Scientist: The target is the PRC barrel domain of ribosome maturation factor RimM from Solibacter usitatus.

Target sequence: EGEYFESDLIGCEVVDRQSGQSLGKVSAWDDGGGSGLLVVGDLLIPFARAICVEINPAAKRITVELPEGL

Starting nanobody sequence: QLQLVESGGGLVQAGGSMRLSCAASGFSNILAMGWHRQAPGKQRELVAKIVLGSTYYDDSVKGRFTISRDNTKNTVYLQMNSLKVEDTAVYYCAAIAFDYDELVLYWGQGTQVTVSS

Co-folded model of the target and the binder:
């Protein structure tokens, strides 16, 4: 999807931008949903630009943020 | 049919405890769930939320309220301890779900919590 292989994403630390806390590491890719899902512990995080606001496989980090409204 | 249904509200004495539940049905991928409340004559305000596994609490309820989520039942809970009269409000469940490339915010119908002195 985007321009990344699954192997580039596995092992990346996922950080919630709002809290600054790590949600864990990507352990797997799930083909469910349109753009695919990052498996991070019990979470299925959509691999979409609206949610993954920074994707840095070289640094093994993905930063996520839900849009405002909750 | 996508629904959020709150339960557990009612009348409780100040200092008491109450647990609210919110069952989500029809959702495939819930990314955030939370509780808001609206007291008579006031604006709706955030109480607590779980966003991508991280919890947040309004300062007025920290240490007294605990939010938790049971993903196997698609249910979020709000355990409310040391209740005060000012906690009296209608409590609304909210959820953000992601279905393909669209984020949608859903609200429940609300459940009344009344704290008497």
């Amino acid at each position: 999807e985007g321009e990344y292989f699954e192997s580039d994403l596995i092992g990346c630390e996922v950080v919630d931008r709002q809290s600054g806390q790590s949600l864990g590491k990507v352990s797997a890719w799930d083909d469910g949903g349109g753009s695919g899902l990052l498996v991070v512990g019990d979470l299925l995080i959509p691999f979409a630009r609206a949610i993954c606001v920074e994707i840095n496989p070289a640094a093994k980090r993905i930063t996520v943020e839900l849009p405002e409204g909750l | 049919q996508l629904q959020l249904v709150e339960s557990g509200g009612g009348l409780v004495q100040a200092g008491g405890s109450m647990r609210l539940s919110c069952a989500a049905s029809g959702f495939s991928n819930i990314l955030a769930m939370g509780w808001h409340r609206q007291a008579p004559g006031k604006q709706r305000e955030l109480v607590a939320k779980i966003v991508l596994g991280s919890t947040y609490y309004d300062d007025s309820v920290k240490g007294r309220f605990t939010i938790s989520r049971d993903n196997t039942k698609n249910t979020v809970y709000l355990q409310m301890n040391s209740l005060k009269v000012e906690d009296t409000a209608v409590y609304y469940c909210a959820a953000i779900a992601f279905d393909y490339d669209e984020l949608v915010l859903y609200w429940g119908q609300g459940t009344q919590v009344t704290v008497s002195s």

All the structures and binding effects we discuss are computed predictions, not laboratory measurements.

Suppose K49I, numbering sequentially along the chain, were introduced into the binder's CDR2. What would happen to its binding?

Colleague: It would probably weaken, so K49 stays. The replacement trades a long, positively charged side chain for a branched hydrophobic one. Neither version can be placed reliably on the target, so contacts cannot explain the loss.

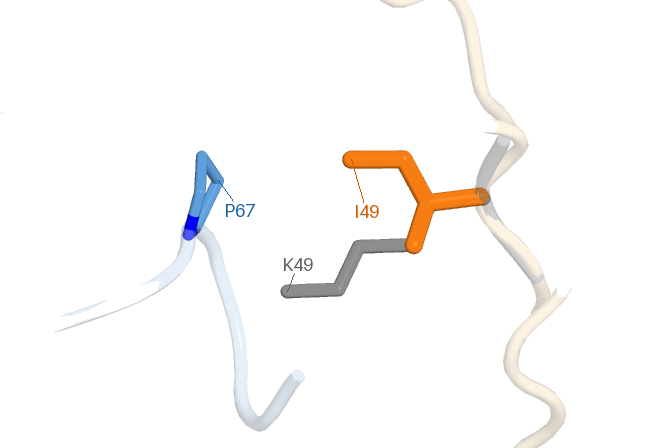
K49I near target P67, with the old binder laid onto the new pose, the old side chain in gray, the new one in orange and target residues in blue. These views use one predicted model apiece and draw its polar contacts as dashes; only those that persist from model to model count as bonds in the text.

Scientist: Were the binder to carry L105N in CDR3, how would it fare relative to the parent sequence, our best so far?

Colleague: Likely on par, and L105 is retained. Whether this position holds a greasy leucine or a polar amide, the binding arrangement remains uncertain.

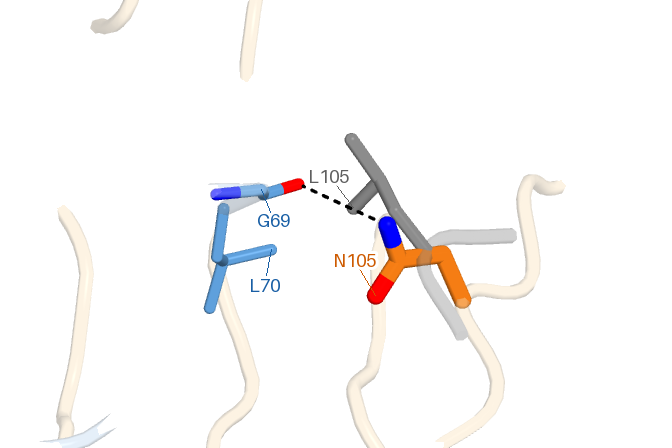
L105N beside target G69 and L70.

Scientist: Will the target be bound less tightly after G53F in CDR2?

Colleague: Yes, less tightly by prediction, so the replacement is dropped. It puts a bulky ring where there is only a flexible glycine, but without a trustworthy pose for either design, the cause is unclear.

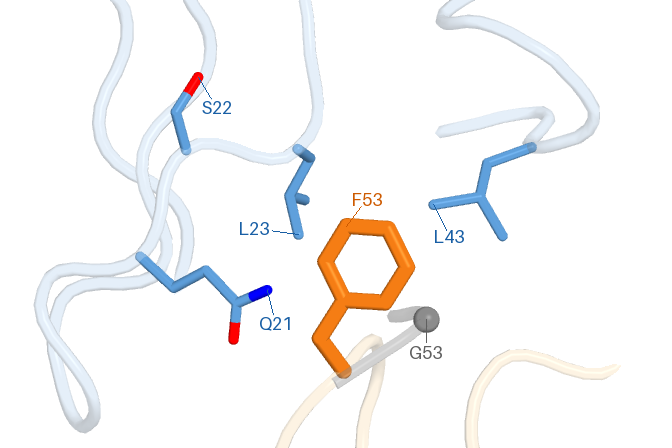
G53F with target Q21, S22, L23 and L43.

Scientist: Would D101L in CDR3 be a gain or a loss for binding?

Colleague: Neither one, as modelled, and D101 stays. Exchanging a negative charge for a hydrophobic side chain still leaves the binder without a well-defined place on the target.

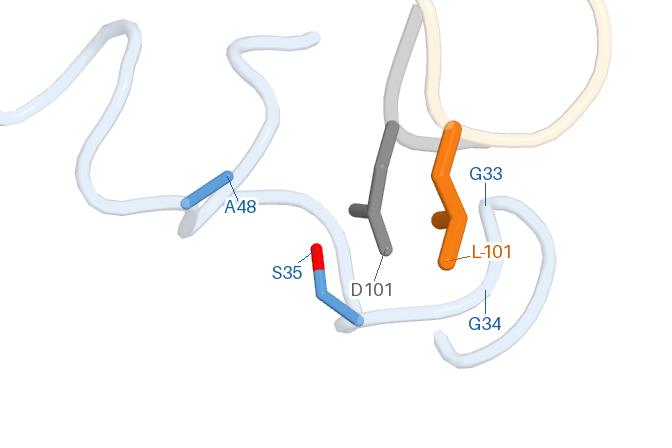
D101L near target G33, G34, S35 and A48.

Scientist: Does L52W in CDR2 help or hurt?

Colleague: It is predicted to help, and it enters the parent sequence. With leucine the pose is unresolved, whereas W52 settles against target L23, L43, I45, I51, V64 and L66. It also rests against target D16 and hydrogen-bonds to it. Tryptophan plausibly suits this site because its broad indole covers a hydrophobic patch while its ring NH can serve the neighbouring carboxylate.

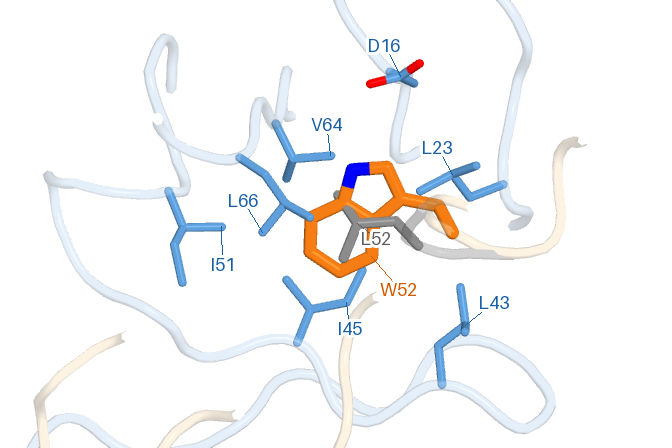
L52W among target D16, L23, L43, I45, I51, V64 and L66.

Scientist: Is S54T in CDR2 favourable or unfavourable for binding?

Colleague: Neither; it looks neutral in the prediction and is not kept. Serine and threonine both hydrogen-bond to target Q21, and the extra methyl group finds no new partner.

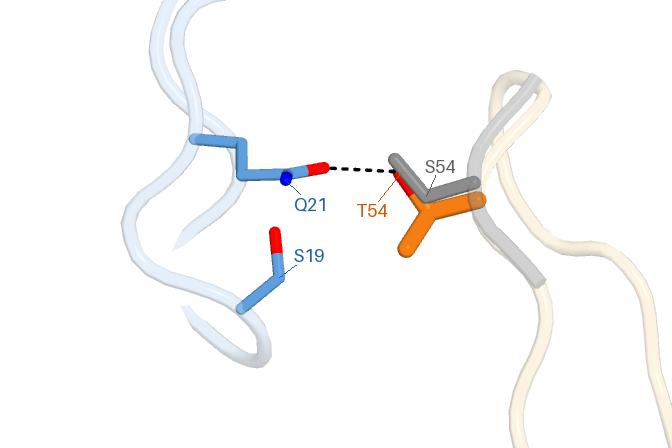
S54T beside target S19 and Q21.

Scientist: Suppose the next step puts L31T into CDR1. What happens to binding?

Colleague: It is expected to weaken, so L31 remains. The leucine lies against target P46 and L66, while with threonine the binder no longer has a dependable pose. A shorter, more polar side chain probably covers that nonpolar surface poorly.

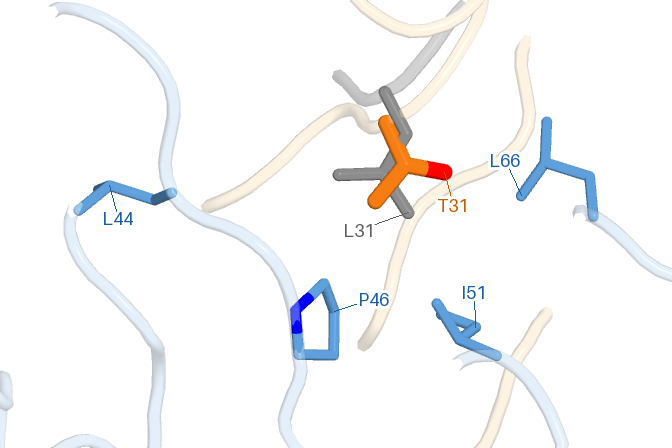
L31T with target L44, P46, I51 and L66.

Scientist: Were the binder to carry S54I, how would it compare with the parent sequence?

Colleague: Likely better, and I54 is carried forward. Serine's hydrogen bond to target Q21 gives way to packing against target D16, Q21 and L23. Since threonine makes little difference, I infer that the larger nonpolar surface matters, extending the patch that binder W52 already covers.

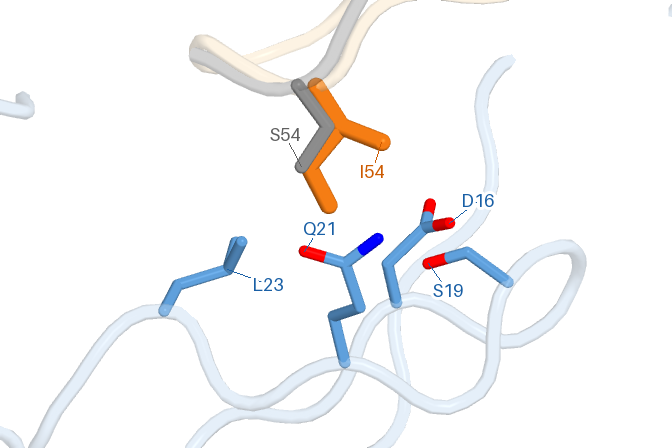
S54I near target D16, S19, Q21 and L23.

Scientist: Will the target be held less tightly after L31Y?

Colleague: Yes, far less tightly in the prediction, so we keep L31. Tyrosine still touches target P46 and L66, but binder N29 loses its hydrogen bond to the backbone of target L44. Binder W52 also loses its hydrogen bond to target D16 and its contact with target L43. The larger ring may push the neighbouring loops out of register.

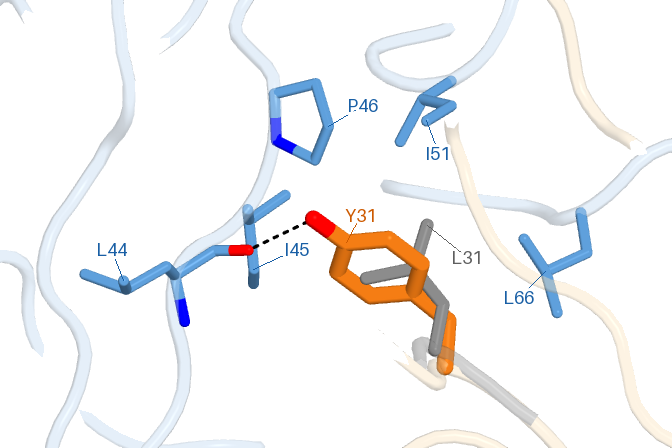
L31Y with target L44, I45, P46, I51 and L66.

Scientist: Would Y56F in CDR2 be a gain or a loss?

Colleague: Neither is predicted, and Y56 stays. Removing the hydroxyl costs a hydrogen bond to target D16, while the ring still leans on target Q18 and S19. That bond seems to add little, perhaps because water can substitute for it.

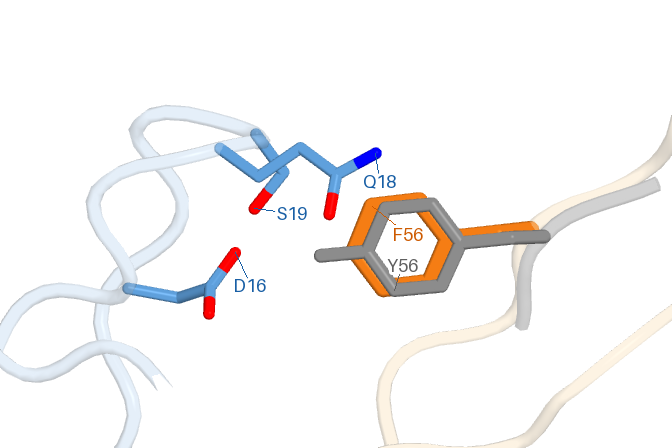
Y56F beside target D16, Q18 and S19.

Scientist: Does W52Y help or hurt?

Colleague: It hurts predicted binding badly, so W52 is retained. Tyrosine keeps contact with target L23 and V64, but loses D16, hydrogen bond included, along with L43, I45, I51, E65 and L66. Binder L103 also comes away from target L66. Being aromatic is apparently not enough; the size and shape of the indole seem to count.

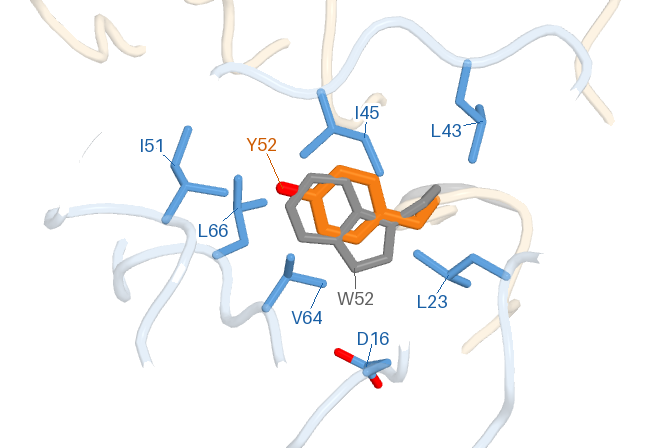
W52Y among target D16, L23, L43, I45, I51, V64 and L66.

Scientist: Tell me whether G53R is favourable or unfavourable for binding.

Colleague: Favourable, as computed, and R53 joins the parent sequence. Glycine makes no consistent contact. Arginine hydrogen-bonds to the backbone of target L23 and V40, forms a salt bridge with target D42 and lies along target L43, although binder W52 loses touch with target E65. Its long stem and charged tip look suited to a polar rim beside a hydrophobic patch, but this step cannot tell us which contact, if any, produces the gain.

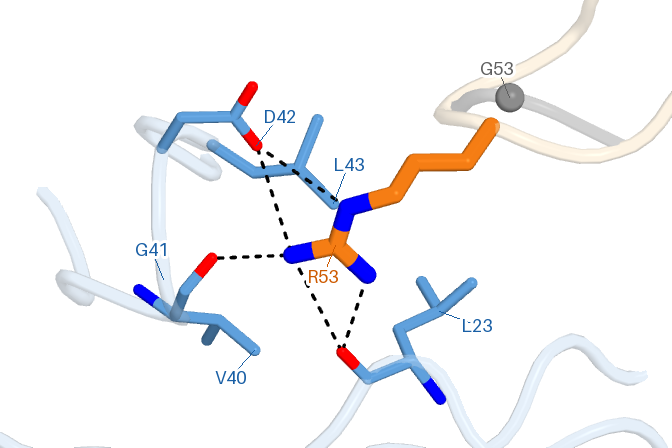
G53R with target L23, V40, G41, D42 and L43.

Scientist: Suppose R53S were then introduced. What would happen to binding?

Colleague: Probably little change at all, so R53 stays. Serine only grazes target L23 and L43, without the salt bridge or backbone hydrogen bonds. Binder W52 regains target E65, while binder I54 loses target S19. The contacts do not explain the tie, and they caution against crediting arginine's charge. Replacing glycine may simply steady the loop, though phenylalanine fares worse than glycine in the starting sequence, so side chain or context must matter too.

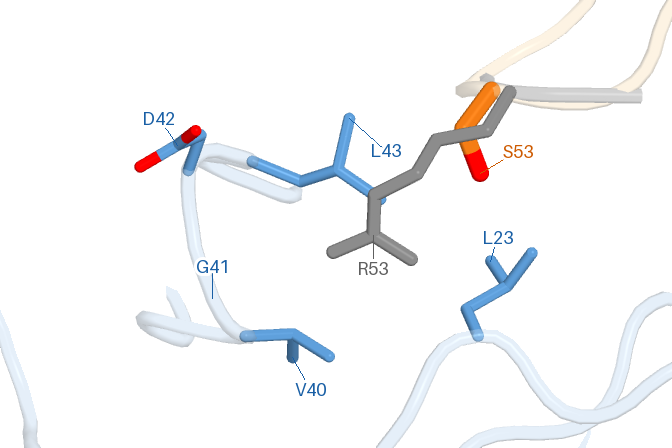
R53S with target L23, V40, G41, D42 and L43.

Scientist: How would a binder carrying L31I fare against the parent sequence?

Colleague: Likely worse, and L31 is kept. Isoleucine also meets target P46 and L66, yet binder N29 loses its hydrogen bond to the backbone of target L44, and binder W52 loses target L43 and L66. Branching closer to the backbone may shift the loop. Together with threonine and tyrosine, this suggests that the site favours leucine's particular shape.

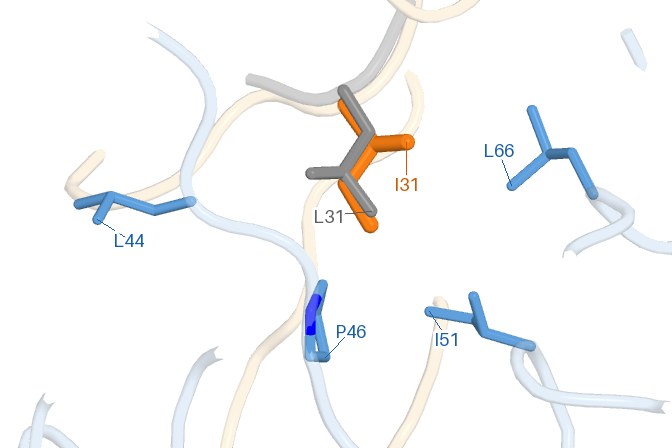
L31I near target L44, P46, I51 and L66.

Scientist: Will the target be bound less tightly after F98M in CDR3?

Colleague: No, about equally tightly as modelled, and the parent sequence is unchanged. Phenylalanine contacts target P46 and I51, whereas methionine reaches only P46. A flexible hydrophobic chain seems an adequate substitute despite that lost contact.

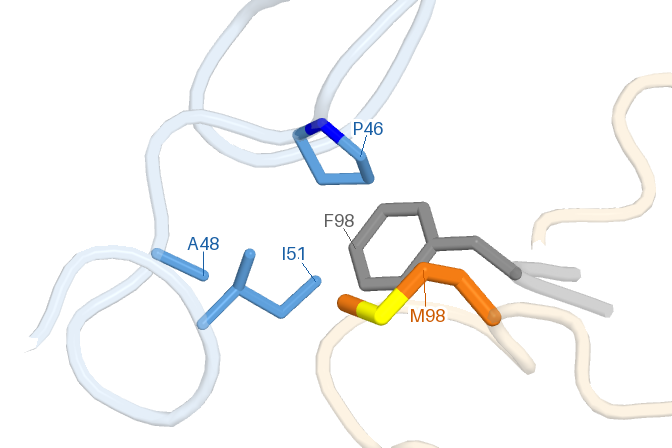
F98M beside target P46, A48 and I51.

Scientist: Would L105R be a gain or a loss for binding?

Colleague: Neither one, by prediction, so L105 remains. Leucine's packing against target G69 becomes a hydrogen bond to that residue's backbone, while binder K49 loses its hydrogen bond to the backbone of target L70. These changes may cancel, or the position may matter little, which also fits the neutral asparagine step.

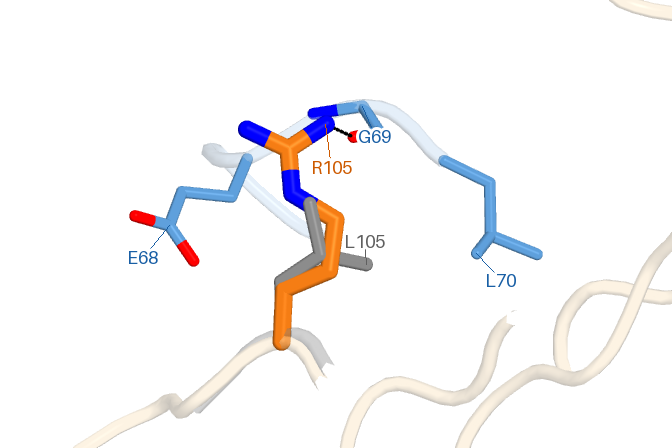
L105R near target E68, G69 and L70.

Scientist: Does W52G help or hurt?

Colleague: It is predicted to hurt greatly and is discarded. Glycine has no side chain to bond with target D16 or cover the hydrophobic patch, and the binder's placement becomes uncertain altogether. Alongside the leucine and tyrosine results, that points to W52 as the anchor.

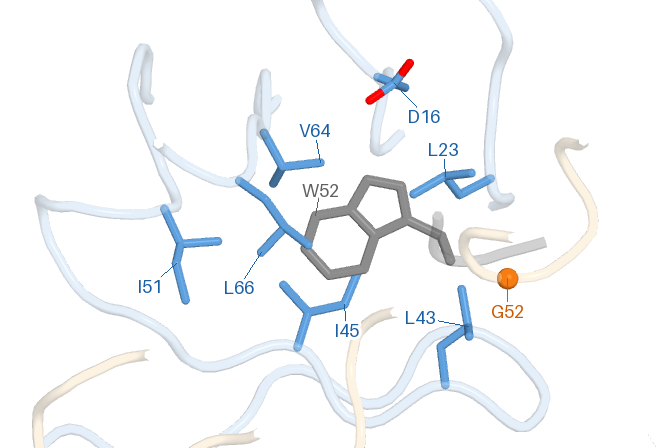
W52G laid onto the earlier design's pose, with target D16, L23, L43, I45, I51, V64 and L66.

Scientist: Is F98W favourable or unfavourable for binding?

Colleague: Favourable in the prediction, and W98 is adopted. Tryptophan keeps the contacts with target P46 and I51 and adds A48, while binder D101 gains a hydrogen bond to target S35. The larger ring probably covers surface that phenylalanine and methionine miss, and it may also position CDR3 for the new bond.

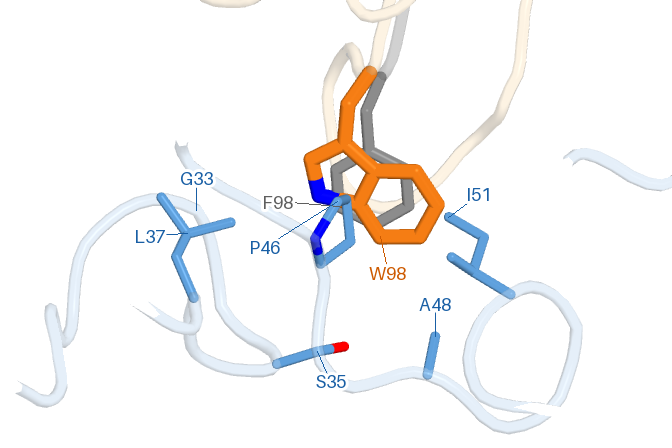
F98W with target G33, S35, L37, P46, A48 and I51.

Scientist: Which design comes out best overall?

Colleague: The one combining L52W, G53R, S54I and F98W. It is predicted to bind far better than the starting nanobody, with moderate confidence in the modelled interface.

Final sequence: QLQLVESGGGLVQAGGSMRLSCAASGFSNILAMGWHRQAPGKQRELVAKIVWRITYYDDSVKGRFTISRDNTKNTVYLQMNSLKVEDTAVYYCAAIAWDYDELVLYWGQGTQVTVSS

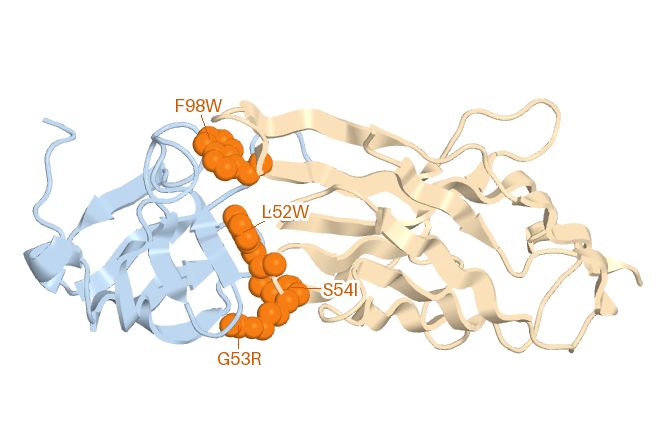
The whole final complex, with the target in pale blue, the binder in pale orange and the side chains that differ from the start as orange spheres.

Scientist: What does this target want from a binder?

Colleague: Above all, the predictions favour tryptophan at binder position 52, covering target L23, L43, I45, I51, V64 and L66 while hydrogen-bonding to D16. Around it, they favour a hydrophobic isoleucine at 54 against target L23, leucine at 31 against target P46 and L66, and a large aromatic tryptophan at 98 over target P46, A48 and I51. At binder position 53, arginine and serine serve about equally, so the salt bridge looks optional.

Binder positions 56 and 105 tolerate the replacements tried. The neutral D101L and the unfavourable K49I and G53F are known only from designs without a settled pose, so those lessons may not transfer. The clearest things to avoid, according to the predictions, are a smaller side chain at 52 and a bulky aromatic or beta-branched one at 31.